A glutamate in a surface loop, close to a strand bearing a valine and an isoleucine, marks this site on GroES from Bacilli, the co-chaperonin that helps GroEL fold proteins. Facing it is a 93-residue minibinder that makes contact through its second and fourth helices. All structures and binding outcomes here are computed predictions, and none comes from an experiment.

Target sequence: MLKPLGNRVIIEKKEQEQAAKSGIVLTDSAKEKSNEGVIIAVGQGRLLDNGTQVAPQVSEGDTIVFQQYAGTEVKRGAQTYLILNEEDILAIIE

Starting binder: SLRERRFARFVMRFIREQAGELRAAVRAGKASPRDQRRALLRIAIRIHRFQEEHGLRVSEEVARLFERVARRFLSPEVAREVMAWYRRLVMGQ

Predicted structure:
Amino acid sequence: MLKPLGNRVIIEKKEQEQAAKSGIVLTDSAKEKSNEGVIIAVGQGRLLDNGTQVAPQVSEGDTIVFQQYAGTEVKRGAQTYLILNEEDILAIIE
Amino acid sequence: SLRERRFARFVMRFIREQAGELRAAVRAGKASPRDQRRALLRIAIRIHRFQEEHGLRVSEEVARLFERVARRFLSPEVAREVMAWYRRLVMGQ
């Protein structure tokens, strides 16, 4: 398992669902949001000058919206992960 | 193999234990629908970690148990979404 450092997080992006087929009514699930993902791992946080460690504001299992084109993709086996800094996270989907 | 069967039993026990804890939290009024969804996703993440740590993969039997648990706590729509995440994360689909 990748271990994110500092205030970084690792997510798995939501995959786009392909359209069912031409000439037939598309299901609602044919829509896809490419800038959403689920938090898989969370770093220990940023270490401040006074020695305090500030944990990121997200937790494993959160679904988030993140800045488009942000982060670094890392492939491990069949899985593709995205490593983000906390600042690239725009919102938690509730 | 025997290792694969033992691993599957270990993971299924983990799922049942986590489901029991979540059930208790729901009964106590301490787990909103959002908390329940997060808990199910955290279970899937932990199963993926177990697979990496042990170098083994679970099979459809474990997925069926996870799905039964998810559908107990979540609406049909949310359960489908969680199962899609489970398949991608745990089963590589």

Each variant edits the reference, the highest-ranked binder so far, and is compared with it. Edits carry forward only when a variant becomes the reference.

Q: Binder E52, on helix 2, only grazes target M1 and Y81. What does E52Y do?

A: The ranking hardly moves, so the reference stays. The tyrosine rests against target M1 and hydrogen-bonds to Y81 and the R76 backbone, but these extra contacts bring no clear benefit.

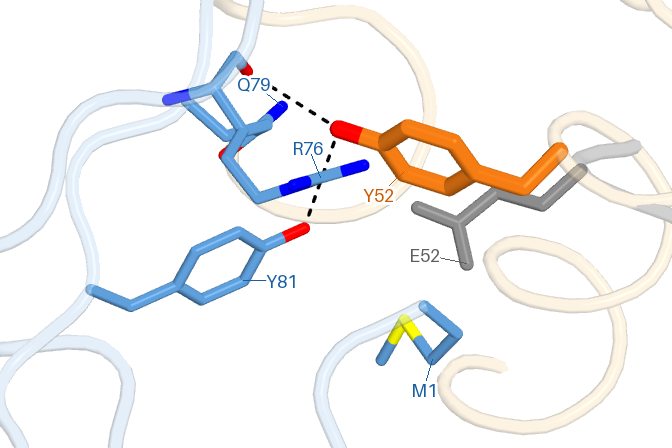
E52Y beside target M1, R76 and Y81, with the old side chain gray, the new one orange and target residues blue. Only one of the repeated predictions is pictured each time, with dashes for its possible hydrogen bonds; some don't hold up in repeat predictions, and the text doesn't count them.

Q: Binder R34, also on helix 2, forms a salt bridge with target E94. How does R34Y fare?

A: It is predicted to improve binding and becomes the reference. The tyrosine lies against target I92 and E94 and hydrogen-bonds to D62, which may more than repay the lost charge pair.

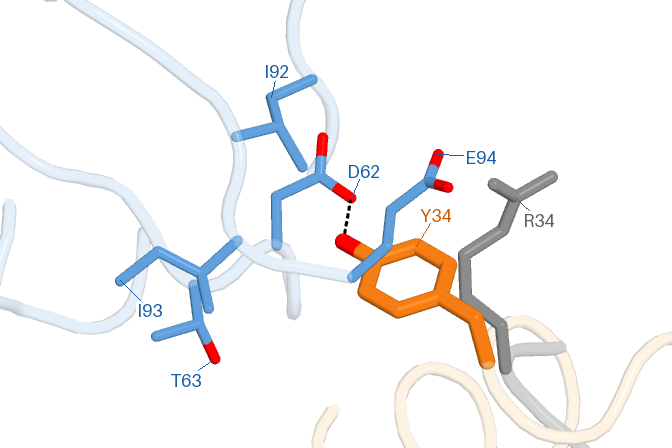
R34Y with target D62, I92 and E94.

Q: On helix 4, binder W85 covers target E12, K14 and V38. What follows from W85F?

A: The modelled interface improves, and the edit is kept. Phenylalanine retains target E12 and V38 while trading K14 for I40, so the smaller ring probably fits this hydrophobic patch better.

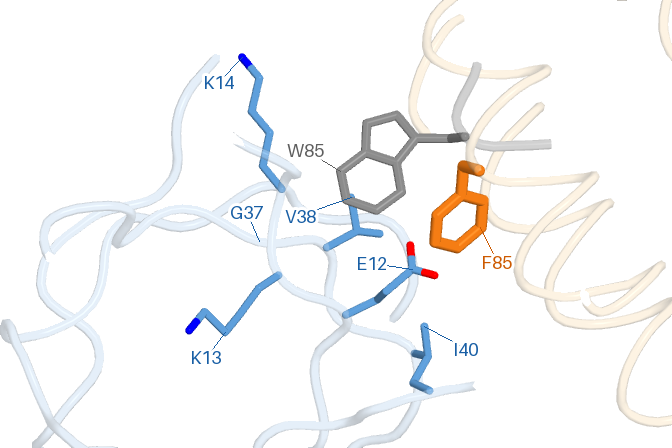
W85F among target E12, K14, V38 and I40.

Q: On helix 2, binder R49 pairs with target E60, hydrogen-bonds to the I40 backbone and touches M1. Binder E52 now hydrogen-bonds to the backbone of that methionine. What about R49S+E52R?

A: This variant ranks lower. Serine scarcely reaches target M1, and the new arginine sits near target R76. Lost bonds, repulsion between positive charges, or both could be responsible.

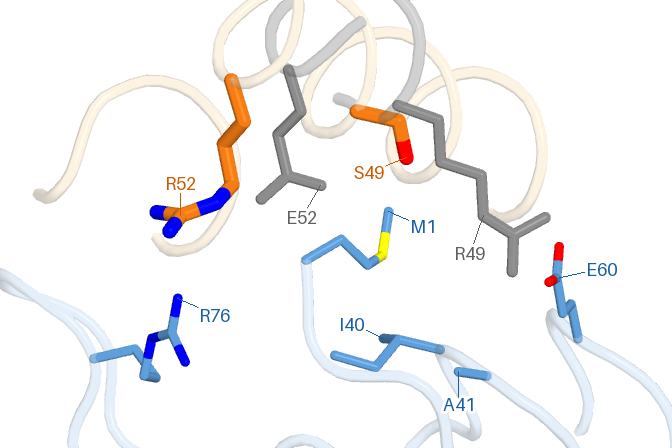
R49S+E52R near target M1, I40, E60 and R76.

Q: Binder F85 sits against target E12, V38 and I40. What happens when F85Y adds a hydroxyl?

A: The variant is expected to be a much weaker binder. The ring leaves target I40 for K13 and K14, hydrogen-bonding to the K14 backbone. Like tryptophan, tyrosine may be too large or polar to settle on the hydrophobic patch.

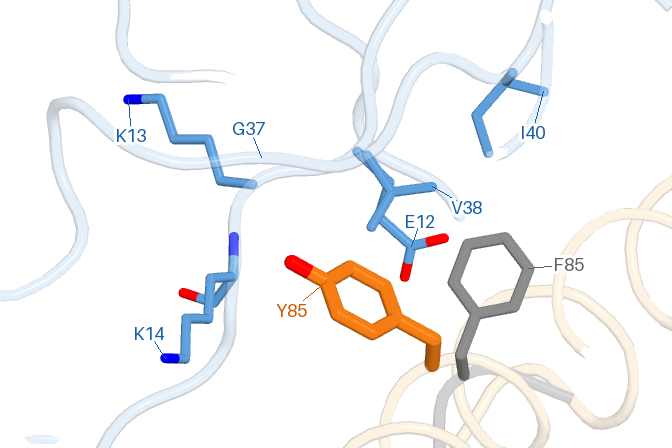
F85Y among target K13, K14, V38 and I40.

Q: Binder R49 links target M1, I40 and E60, while binder E52 contacts target M1. How does R49E+E52R compare?

A: The predicted effect is strongly negative, and the binder cannot be placed reliably. Since the earlier pair also contained E52R, the steeper fall suggests that an acid at binder position 49 is repelled by target E60.

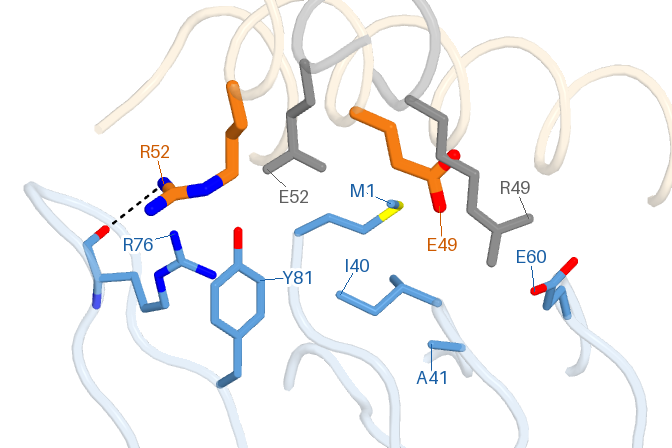
R49E+E52R with target M1, I40, E60 and R76.

Q: Binder L89, on helix 4, makes a backbone hydrogen bond to target Q79. Does L89Y matter?

A: Predicted binding is about the same, and leucine stays. The ring reaches target E12, I40 and Y81 with the backbone bond intact. Binder E52 loses its hydrogen bond to target M1, perhaps offsetting the added packing.

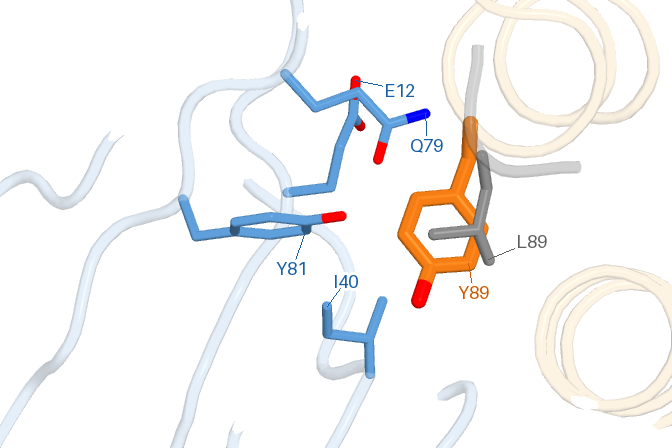
L89Y beside target E12, I40, Q79 and Y81.

Q: On helix 2, binder L41 touches target V38 and G61, and binder E52 bonds to the target M1 backbone. What comes of L41N+E52M?

A: The variant ranks higher, and both edits enter the reference. Asparagine keeps leucine's contacts and adds a hydrogen bond to the target G61 backbone, while methionine lies against target M1 without the old bond. Binder H48 also regains a hydrogen bond to target Y81. Satisfying exposed backbone plausibly helps, though neither edit is tested alone.

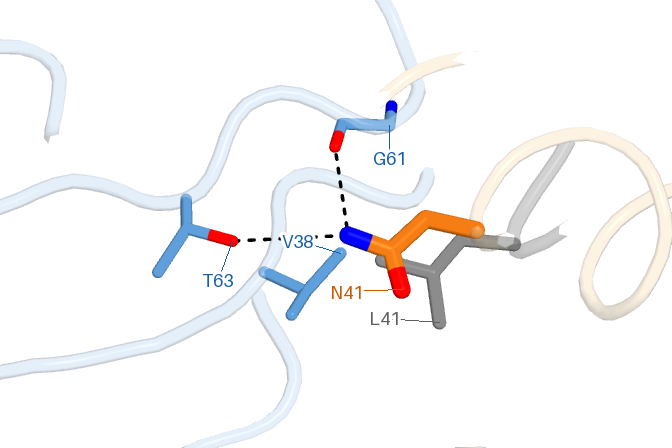
L41N with target V38, G61 and T63.

Q: Binder S59 lies in a loop and has no lasting contact with the target. What does S59P change?

A: The predicted effect is neutral, and serine stays. Proline also stays clear of the target, and binder H48 loses contact with target M1 at no evident cost.

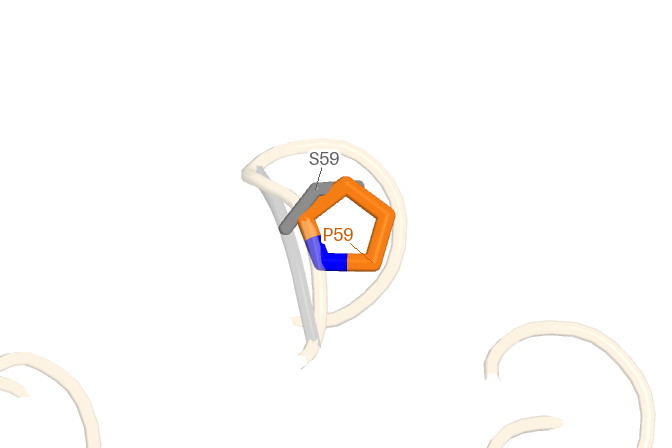
S59P, with no target residue near enough to draw.

Q: Binder E4, on helix 1, has no steady target partner, while binder E81, on helix 4, pairs with target K14. Where does E4R+E81D rank?

A: It is roughly level with the reference and is not adopted. The arginine finds no partner and aspartate preserves the salt bridge, which probably explains the similarity.

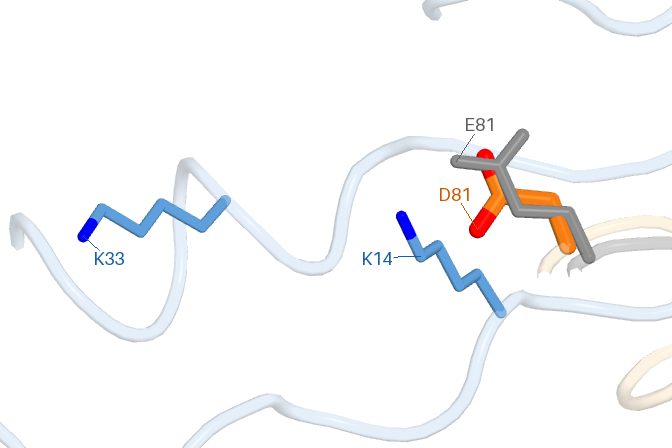
E81D with target K14 and K33.

Q: Neither binder L40, on helix 2, nor binder V58, in a loop, consistently touches the target. What is the effect of L40V+V58A?

A: The modelled interface deteriorates. Both positions remain out of contact, yet binder Y34 loses packing with target D62 and I92, and binder R37 switches its hydrogen bond from target T63 to the E94 backbone. Smaller side chains may alter how the binder supports helix 2.

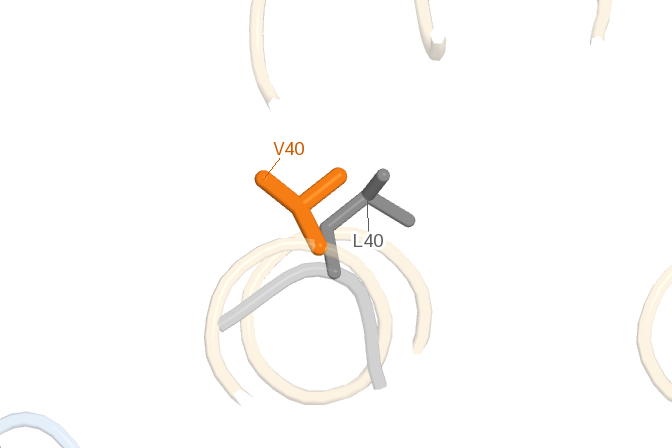
L40V, with no target residue within drawing range.

Q: Binder Y34 engages target D62, I92 and E94, and binder F85 meets target E12, V38 and I40. How does Y34G+F85M perform?

A: It is expected to be a stronger binder and becomes the reference. Glycine only brushes target E94, methionine contacts V38, and binder H48 gains contact with target Q79. The sparser contacts at the edited positions do not explain the gain, and neither edit can be credited separately.

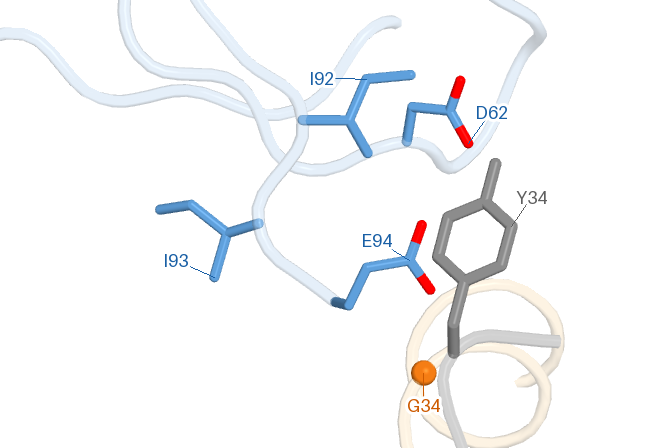
Y34G near target D62, I92 and E94.

Q: Binder R38, on helix 2, rests on target G61 and forms salt bridges with D62 and E94. What does R38D do?

A: It is predicted to impair binding severely, and no dependable bound arrangement emerges. The likely cause is a negative charge facing the acids that arginine used to complement.

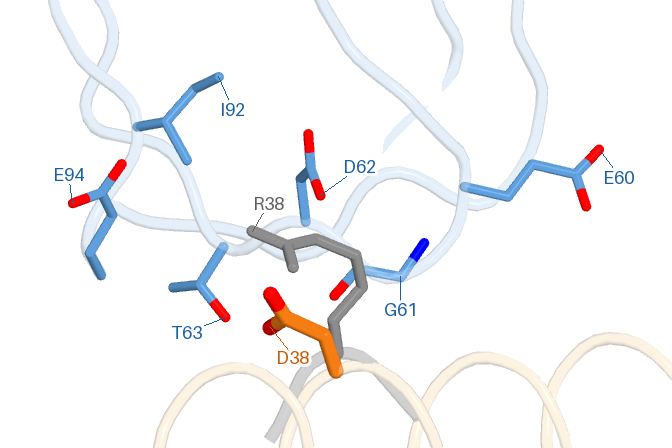
R38D with target G61, D62 and E94.

Q: Binder R49 contacts target M1, I40 and E60, while binder L89 touches target I40 and bonds through its backbone to Q79. What about R49K+L89K?

A: This variant ranks far lower. Binder K49 keeps the salt bridge but loses the bond to the target I40 backbone. Binder K89 leaves target I40 to pair with E12, and binder R88 loses its backbone bond to target Q79. A charge may suit the hydrophobic patch poorly, though either edit could contribute.

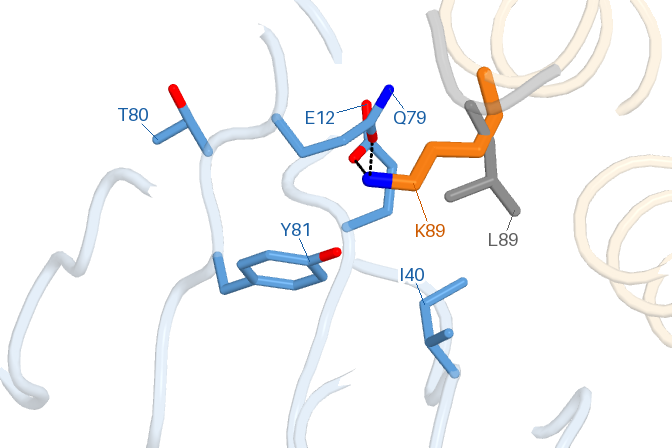
L89K beside target E12, I40 and Q79.

Q: Binder R42, on helix 2, hydrogen-bonds to the backbone of target E60, whose side chain pairs with binder R49. What follows from R42H+R49K?

A: The predicted effect is negative. Histidine touches and hydrogen-bonds to target E60, and lysine here retains all of arginine's partners. The contacts offer little explanation, although arginine's reach and geometry may matter at either position.

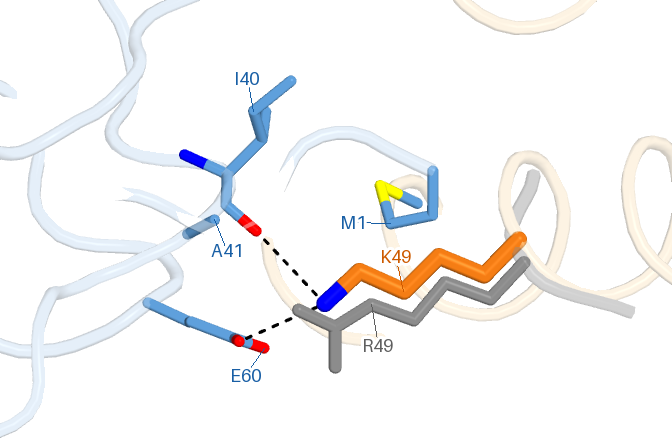
R49K with target M1, I40 and E60.

Q: Binder N41 touches target V38 and now hydrogen-bonds to both T63 and the G61 backbone. How does N41M fare?

A: The modelled interface deteriorates sharply. Methionine still lies against target V38 and G61 but makes neither hydrogen bond. Together with the earlier replacement of leucine, this suggests that a compact polar side chain suits the spot.

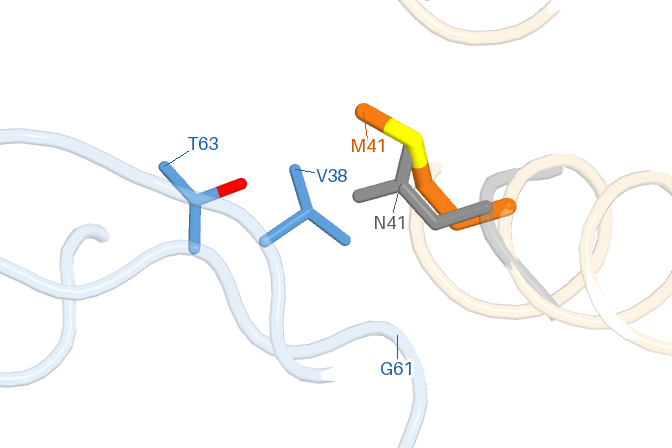
N41M among target V38, G61 and T63.

Q: On helix 2, binder R37 hydrogen-bonds to target T63, and binder R38 pairs with target D62 and E94. What comes of R37A+R38T?

A: The variant is expected to be a far weaker binder, and its placement on the target is uncertain. Short, neutral side chains presumably cannot replace the arginines beside these acids, though the share of each edit is unknown.

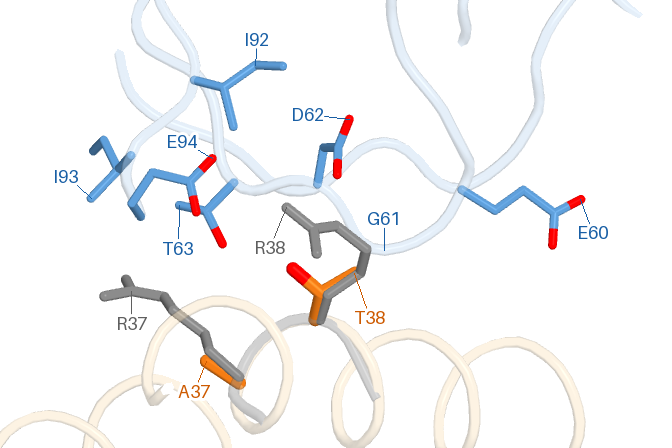
R37A+R38T laid onto the reference pose, with target D62, T63 and E94.

Q: Binder M52 lies against target M1. Does M52F make a difference?

A: The ranking is essentially unchanged, and methionine stays. Phenylalanine makes the same contact, suggesting that either nonpolar shape will serve.

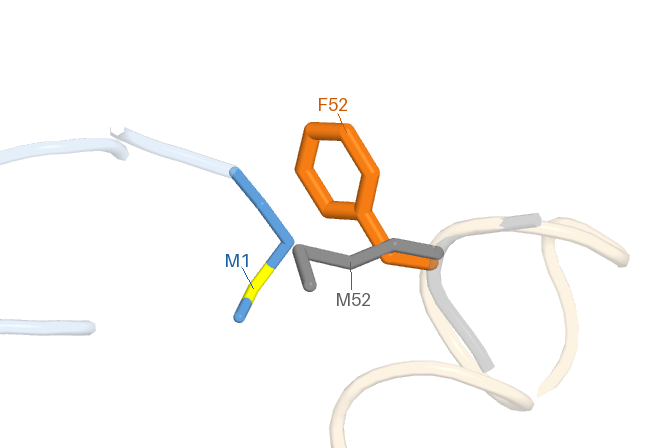
M52F beside target M1.

The best design overall carries R34G+L41N+E52M+W85M relative to the start. It ranks far higher than the starting binder, and its interface is predicted with confidence.

Final binder: SLRERRFARFVMRFIREQAGELRAAVRAGKASPGDQRRALNRIAIRIHRFQMEHGLRVSEEVARLFERVARRFLSPEVAREVMAMYRRLVMGQ

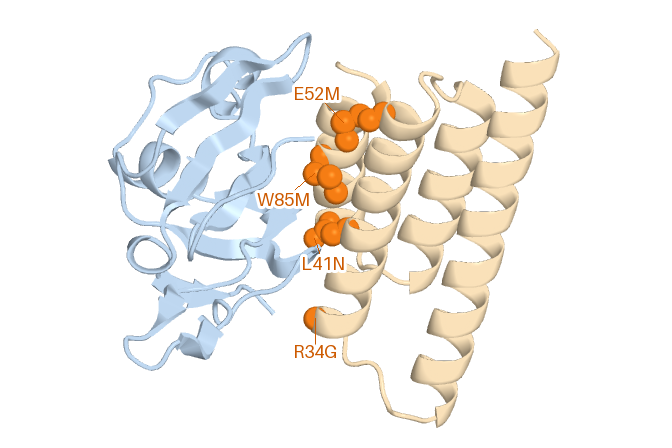
The whole final complex, with the target pale blue, the binder pale orange and side chains that differ from the start as orange spheres.

The predictions favor a binder whose helix 2 presents positive charge to the target's acidic loops. Binder R38 pairs with target D62 and E94, and binder R49 with target E60, while binder R37 and R42 add hydrogen bonds. Among them, binder position 41 does best with asparagine, which reaches target T63 and the G61 backbone.

On helix 4, the predictions favor nonpolar side chains over target V38 and I40: phenylalanine or methionine at binder position 85, the latter seen only alongside G34, and leucine at 89, where tyrosine is also tolerated. Binder position 52 accepts several uncharged side chains, and position 34 needs no salt bridge.

The binder changes they disfavor are acids at 38 or 49, methionine at 41, and tyrosine or tryptophan at 85. Paired edits also warn against replacing the arginines at 37, 38, 42 and 49, putting positive charge at 52 or 89, and shrinking L40 and V58, even though those two make no steady contact with the target.